# Side-chain changes in an antibody Fv modelled against Immunity protein 53

The site on bacterial Immunity protein 53 mixes exposed hydrocarbon with lysines, amides and an extended stretch of backbone. A binder must cover the nonpolar patches without stranding the polar groups between them. All structures and binding effects described here come from prediction, with no laboratory measurement behind them.

Target: MKNFQWLENWYESHHDGDWEHTYGIRIETIDNPGWKIEIDIAETKFENLEQIFCLIENNENDWHGIEIKNKKYTAVGDIKKLDFLIGKFRNIISTFSKKIIVAFEE

Starting Fv: VH: QVQLQQSAAELARPGASVKMSCKASGYQNTIFLDHWIKQRPGQGLEWIGYIVTEMGSAEYNQKFRDKTTLTADKSSSTAYMQLSSLTSEDSAVYYCARLNIIAEHNLYWGQGTLVTVSA VL: QAVVTQESALTTSPGETVTLTCRSSTGDVTDGDDINWVQEKPDHLFTGLIGGIGTRSPGVPARFSGSLIGDKAALTITGAQTEDEAIYFCALNEEIRLVFGGGTKLTVL

The two are predicted to dock like this:
């Protein structure tokens, strides 16, 4: 559950007395069976990110789907995908949160 | 679907610089980044860094931070890598590899650019 | 930093099932890790096969599958073909930073 520990730390870094009263993280089971994760991304650097729902289905026991819409990361997956789905969110955060040299050609 | 075309082989002298390109074609409707990877003859793969072409932001492996410069041209969907202060250690094939960071984590590879540094 | 370890070479025959493994020095490979498998064929032809442990790239034959076996990531070729003779690299994705294994030379005789 290495990505779950990361998510705890991310939440800790984003609560400010206001954010956590409006926004949050929701993790629930679904009857496929599987997991659903919803993470609000409003008031983050990537709040305007959009991703049309994309389902990847390798077989009935190995599938996941990701959508980013209305300032919310929504991910679903089979019963073994919980930490994996958190890991996909972690990759998004890592890409957009790092201090990186801005390097366009002129 | 996506295809990456890298620039032609380079022959250079020690101390010079070379700049190579990686141009994408094919449809993309998501955010991606381009990794740069070095392969010396008979050796494995070394990760150099990546660039997010849409944002022009890059991250480097510390080993290559003073050797390489990654840039992008968003309008032409082209990523660039410049190697500076060339030595024989820089003779290698250099690859770009594209990653879709949201929907899938599969890599789409360019054909490589051979750099030969002759003394 | 992590060191990613693969078998140096494996030999199989057409029609056989062969499994390649990928181990990280920093601990077990688990469901939360992001592992890529890449095929290198002669003349430096690289093809991404698998991402996110088990997700095949578009166009990759179904005989290629990715999974976890014990504490390692695995690439299984079910019904190997002579065209599968290649070098196979795994890469651990640590917050977008790639760590490559040394590669496994697969011979199909």
């Amino acid at each position: 559950m290495k990505n779950f520990q990361w998510l705890e730390n991310w939440y800790e870094s984003h609560h400010d007395g206001d954010w956590e009263h409006t926004y949050g993280i929701r993790i629930e089971t679904i009857d496929n069976p599987g997991w659903k994760i919803e993470i609000d991304i409003a008031e983050t650097k990537f709040e305007n990110l959009e991703q049309i729902f994309c389902l990847i289905e390798n077989n009935e026991n190995d599938w996941h789907g990701i959508e980013i819409k209305n300032k919310k990361y929504t991910a679903v997956g089979d019963i073994k995908k919980l930490d994996f789905l958190i890991g996909k969110f972690r990759n998004i955060i890592s890409t957009f949160s790092k201090k990186i040299i801005v390097a366009f050609e002129e | 679907q996506v295809q990456l075309q890298q620039s032609a082989a380079e022959l250079a002298r020690p101390g010079a610089s070379v700049k190579m390109s990686c141009k994408a074609s094919g449809y993309q409707n998501t955010i991606f980044l381009d990794h740069w990877i070095k392969q010396r003859p008979g050796q494995g793969l070394e990760w150099i860094g990546y660039i997010v072409t849409e944002m022009g932001s890059a991250e480097y492996n510390q080993k290559f931070r003073d050797k390489t410069t990654l840039t992008a041209d968003k309008s032409s969907s082209t990523a660039y890598m410049q190697l500076s202060s060339l030595t024989s250690e820089d003779s290698a094939v250099y690859y770009c590899a594209r990653l879709n960071i949201i929907a899938e984590h599969n890599l789409y590879w360019g054909q490589g650019t051979l750099v030969t540094v002759s003394a | 930093q992590a060191v990613v370890t693969q078998e140096s070479a494996l030999t199989t025959s057409p029609g056989e099932t062969v499994t390649l493994t990928c181990r990280s020095s920093t601990g077990d490979v688990t469901d939360g890790d992001d592992i890529n498998w890449v095929q290198e064929k002669p003349d430096h032809l690289f093809t991404g096969l698998i991402g996110g442990i088990g997700t095949r790239s578009p166009g990759v034959p179904a005989r290629f599958s990715g999974s976890l076996i014990g504490d390692k990531a695995a690439l299984t070729i079910t019904g190997a073909q002579t065209e599968d003779e290649a070098i196979y690299f795994c890469a651990l994705n640590e917050e977008i930073r790639l760590v490559f294994g040394g590669g496994t030379k697969l011979t199909v005789l």

Numbering is sequential along each chain. Binder residues are labelled VH or VL, and unlabelled residues belong to the target. Each design is made from the running best and compared with it.

Initially, VH CDR-H2 and framework residues lie along I100 to E105, while CDR-H1 and CDR-H3 cover L49, I92, T95 and F96.

## VH Y50D + VL E95D

This pair is predicted to be deleterious. VH Y50 in CDR-H2 grazes K98, and VL E95 in CDR-L3 makes a backbone hydrogen bond to it. With two shorter aspartates, no reliable pose emerges, and neither change can be singled out.

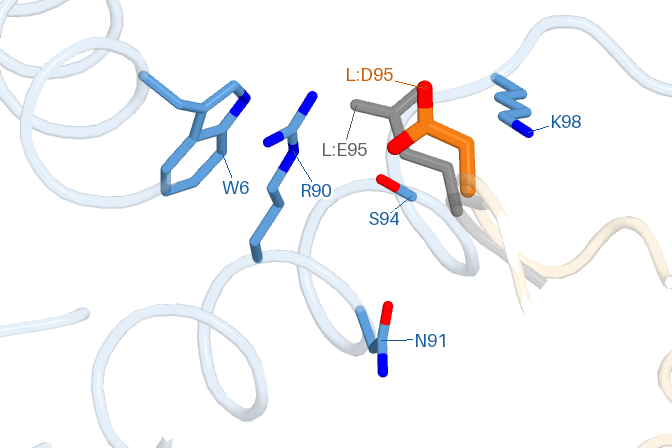
VL E95D overlaid on the earlier pose near R90 and K98, with the old side chain gray, the new one orange and target residues blue. These views use one predicted model apiece and draw its polar contacts as dashes; the text follows the consensus of the predictions, so the two can differ.

## VH G56D

Aspartate at this CDR-H2 position is predicted to be deleterious. VH G56 pairs backbone to backbone with A103, whereas the variant has no dependable pose. The close approach may leave little room for a side chain.

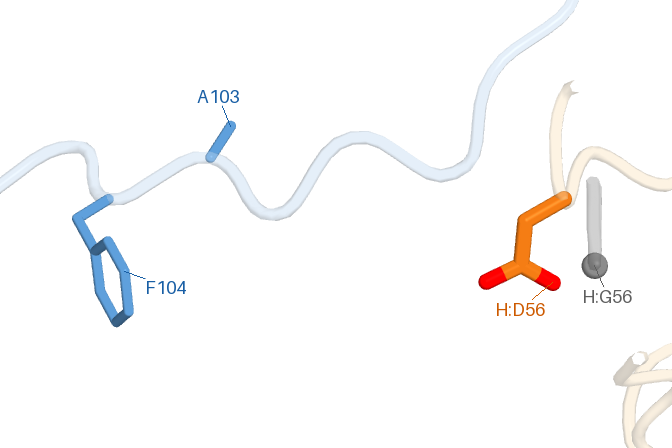
VH G56D beside A103 and F104.

## VH E54F

The prediction for this CDR-H2 change is deleterious. VH E54 only brushes F104, and phenylalanine leaves the complex without a confident pose. So faint a contact does not explain the loss.

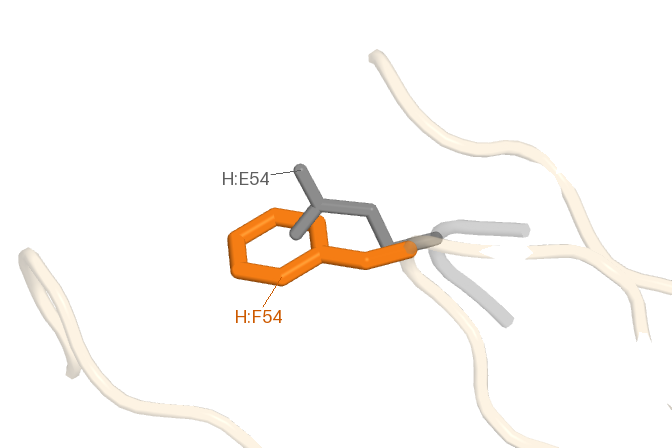
VH E54F, with no target residue near enough to draw.

## VL D33R

Reversing this CDR-L1 charge is predicted to be neutral. Neither side chain makes steady contact in this pose, which probably explains the tolerance. A salt bridge appears elsewhere, between VH E104 and K88.

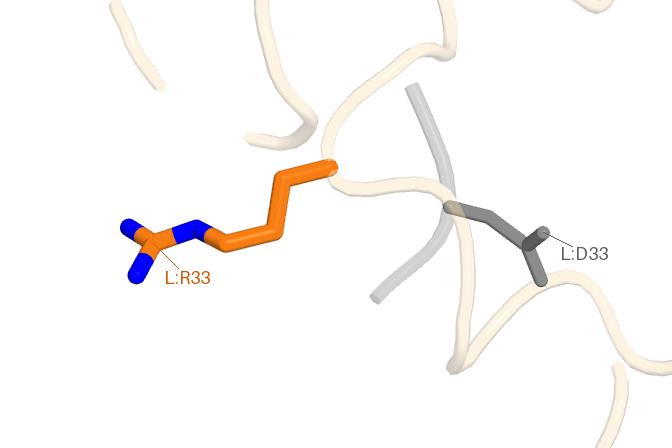
VL D33R, with the old binder overlaid on the new pose and no target residue nearby.

## VL G52L

This CDR-L2 change is also predicted to be neutral. Glycine has no steady contact, and leucine just reaches K88. VH Y27 gains packing against I52, while VH G56 and VH A72 lose their backbone bonds to A103.

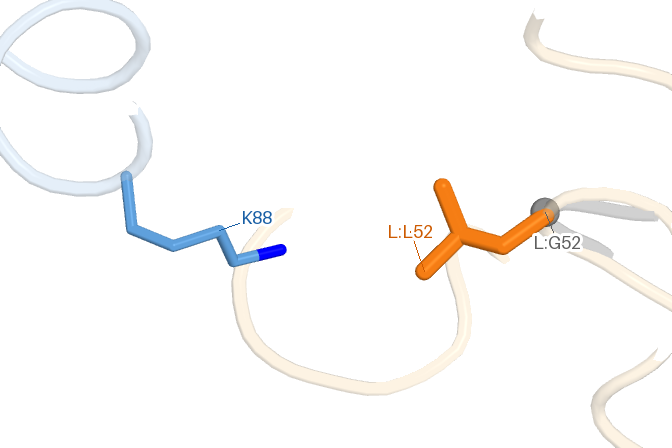
VL G52L near K88, with the old binder overlaid on the new pose.

## VL I96N

Asparagine in CDR-L3 is predicted to be beneficial and is carried forward. Isoleucine skims T95, whereas the amide hydrogen-bonds to it, suggesting that this helix face rewards a polar partner. VH Y50 and VH N100 gain hydrogen bonds to K98 and Q51, respectively. VH L33 now packs against T95, although VH I31 leaves F96.

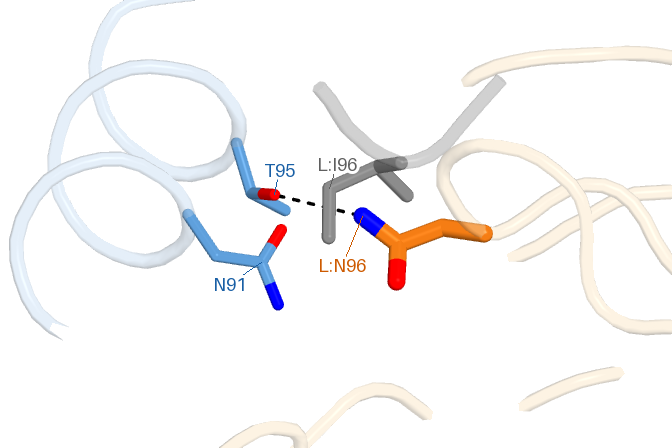
VL I96N beside N91 and T95.

## VH T30D + VH M55Y

Together these changes are predicted to be beneficial, and both enter the running best. In CDR-H1, VH T30 packs against L49 and hydrogen-bonds to the E50 backbone, while aspartate only grazes Q51. In CDR-H2, tyrosine keeps methionine's contact with F96, offering an aromatic partner.

The pose shifts, and VH Q28 and VH N29 lose contacts around Q51 and I52. VH V52 reaches T95, the VL G32 backbone bonds to N3, and VL D33 forms a salt bridge with K2. The gain cannot be assigned to either change alone.

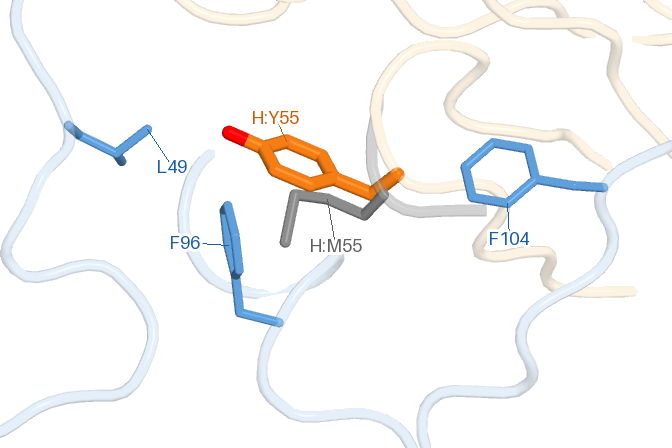
VH M55Y near L49, F96 and F104, with the old binder overlaid on the new pose.

## VL D28G + VL N96L

This combination is predicted to be strongly deleterious. Glycine removes a marginal CDR-L1 contact with K2. VL N96, now hydrogen-bonded to S94 and the N91 backbone, gives way to a leucine that only packs against N91 and T95. Despite new packing elsewhere, VH contacts with A103 and the VH K19 salt bridge to E105 disappear. Losing the amide is a plausible cause, but its effect is not isolated.

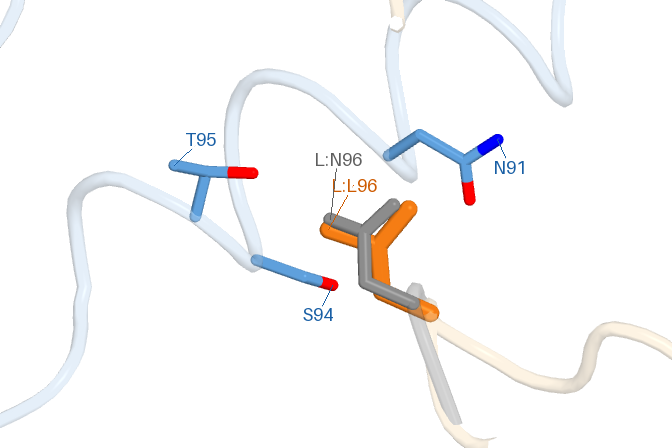
VL N96L beside N91, S94 and T95.

## VL E95D

On its own, this change is predicted to be deleterious. Glutamate now bridges R90 and K98, packs against R90 and S94, and makes backbone hydrogen bonds to N91 and S94. Aspartate retains only the R90 salt bridge. Since the charge is unchanged, the extra methylene probably supplies necessary reach.

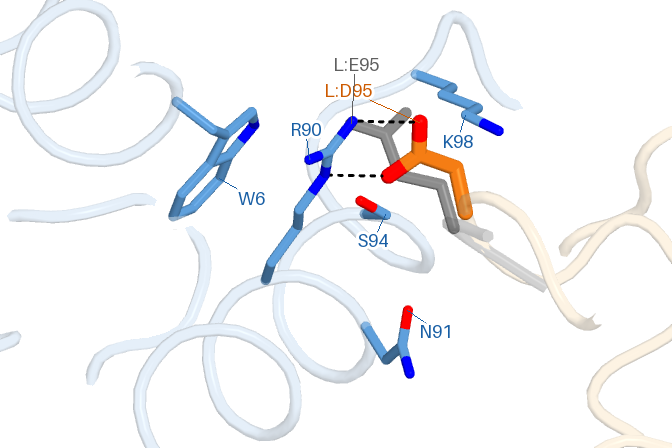
VL E95D among R90, N91, S94 and K98.

## VL G54S

Serine in CDR-L2 is predicted to be beneficial and is retained. Glycine's backbone bond to N58 is exchanged for a hydrogen bond to D62, and VH H105 gains one to K88. A small hydroxyl plausibly suits the carboxylate, donating a bond with little added bulk.

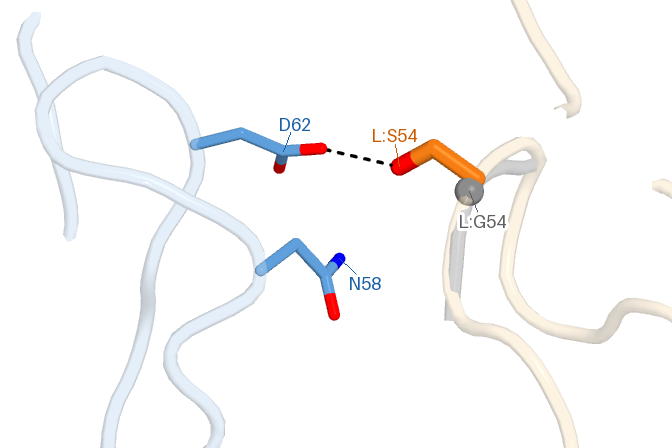
VL G54S beside N58 and D62.

## VH E104P

Proline in CDR-H3 is predicted to be neutral. Both residues pack against I56, so the acid appears dispensable. Three polar contacts lapse without evident cost: VH D30 with Q51, VH E59 with K98 and VH H105 with K88.

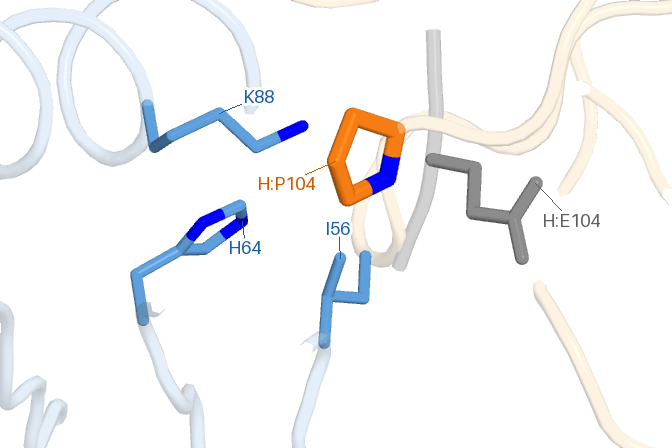
VH E104P near I56, H64 and K88.

## VL G32E

A strongly deleterious effect is predicted for this CDR-L1 change. Glycine's backbone bond to N3 is lost. Glutamate packs against K2 and forms a salt bridge with it, but sits close to the like-charged D83, and VL D33 loses its own bridge to K2. VH Y50 and VH V52 leave T95, although CDR-H1 gains contacts. The new acid probably competes for an already paired lysine while incurring repulsion.

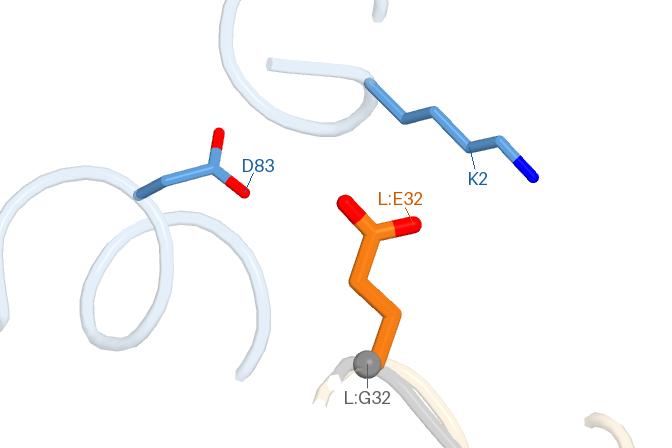
VL G32E near K2 and D83, with the old binder overlaid on the new pose.

## VH N29K

Lysine in CDR-H1 is predicted to be neutral. Asparagine has no steady contact here, and lysine merely brushes Q51, consistent with a peripheral position. Elsewhere, VL S54 gains a hydrogen bond to N58.

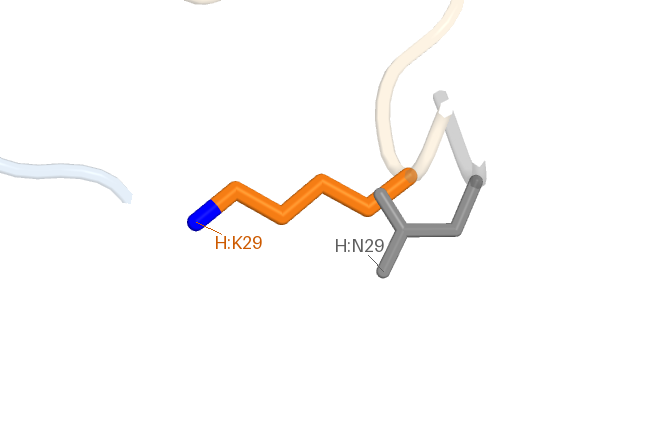
VH N29K, with no target residue close enough to show.

## VL D34E

Lengthening this CDR-L1 acid is predicted to be neutral. Aspartate grazes N91, while glutamate hydrogen-bonds to it, packs against F84 and K88, and forms a salt bridge with K88. Lost backbone bonds, from VH I102 to K88 and VL E95 to N91, may offset these gains.

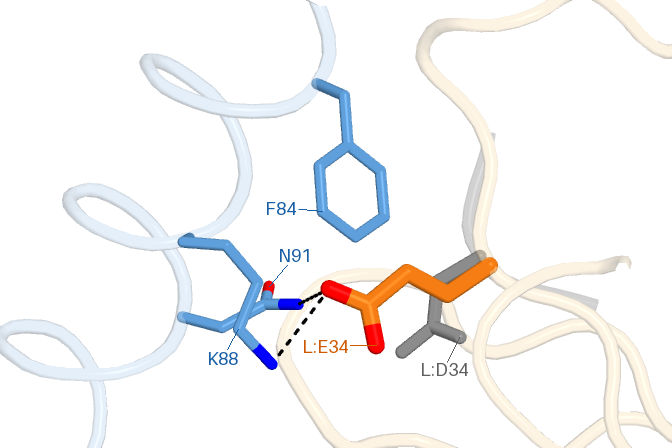
VL D34E beside F84, K88 and N91.

## VH N29K + VL D34E

Combined, the two changes are still predicted to be neutral. Lysine again skims Q51, and glutamate engages F84, K88 and N91. VH I102 again loses its bond to K88, suggesting an exchange of partners with no net gain.

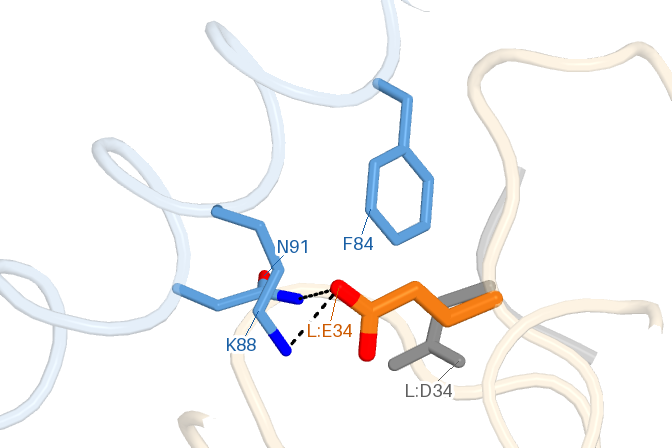
VL D34E in the double variant, near F84, K88 and N91.

## VL D33Q

Glutamine here is predicted to be deleterious. Aspartate packs against K2 and pairs with its charge, while the uncharged amide only grazes F84. A new bond from VL S54 to N58 does not compensate. Arginine was tolerated before the pose shifted, so the acid seems to matter only once K2 is within reach.

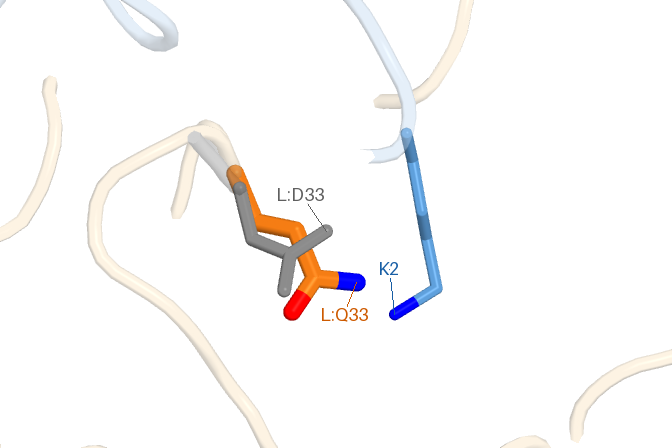
VL D33Q beside K2.

## VH A58I

This CDR-H2 change is predicted to be neutral. Alanine pairs with the I101 backbone, whereas isoleucine makes only light contact. VH S57 gains a bond to the T95 backbone, and VH E104 replaces VH H105 as a partner of K88, which may balance the loss.

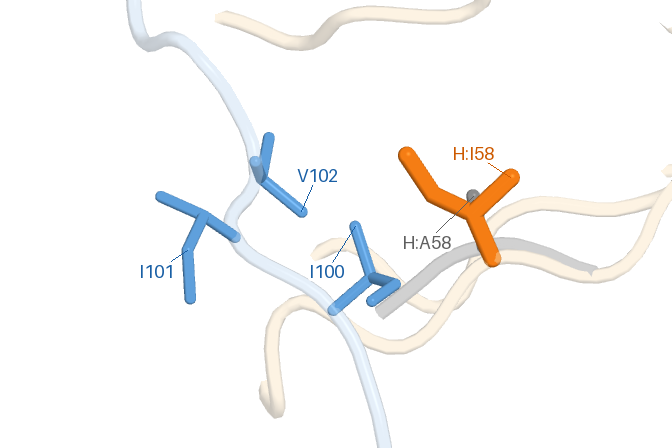
VH A58I beside I100, I101 and V102.

## The final design and the target's preferences

The best design carries VH T30D + VH M55Y + VL G54S + VL I96N. It has a confident modelled interface and is predicted to be far better than the start.

Final Fv: VH: QVQLQQSAAELARPGASVKMSCKASGYQNDIFLDHWIKQRPGQGLEWIGYIVTEYGSAEYNQKFRDKTTLTADKSSSTAYMQLSSLTSEDSAVYYCARLNIIAEHNLYWGQGTLVTVSA VL: QAVVTQESALTTSPGETVTLTCRSSTGDVTDGDDINWVQEKPDHLFTGLIGGISTRSPGVPARFSGSLIGDKAALTITGAQTEDEAIYFCALNEENRLVFGGGTKLTVL

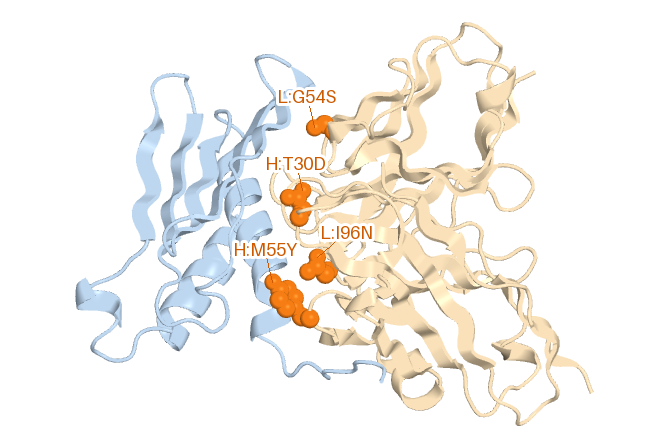
The final complex, with the target pale blue, the binder pale orange and changed side chains as orange spheres.

The predictions favor a polar VL surface: a glutamate long enough to span R90 and K98 at VL 95, an amide facing N91 and S94 at VL 96, an acid for K2 at VL 33, and a small hydroxyl for D62 at VL 54.

On VH, the favored design covers L49, I92, T95 and F96 with aliphatic and aromatic side chains, including VH I31, VH I101, VH I102 and VH Y55, the last tested only alongside VH D30. It also pairs with the backbone from I101 to E105 and meets E105 with VH K19.

The predictions favor keeping glycine at VH 56 and VL 32, where acids are deleterious, and disfavor phenylalanine at VH 54. They also argue against shortening VL E95, neutralizing VL D33 or placing an acid near D83. Added contacts that displace existing ones, as around K88, bring no predicted gain.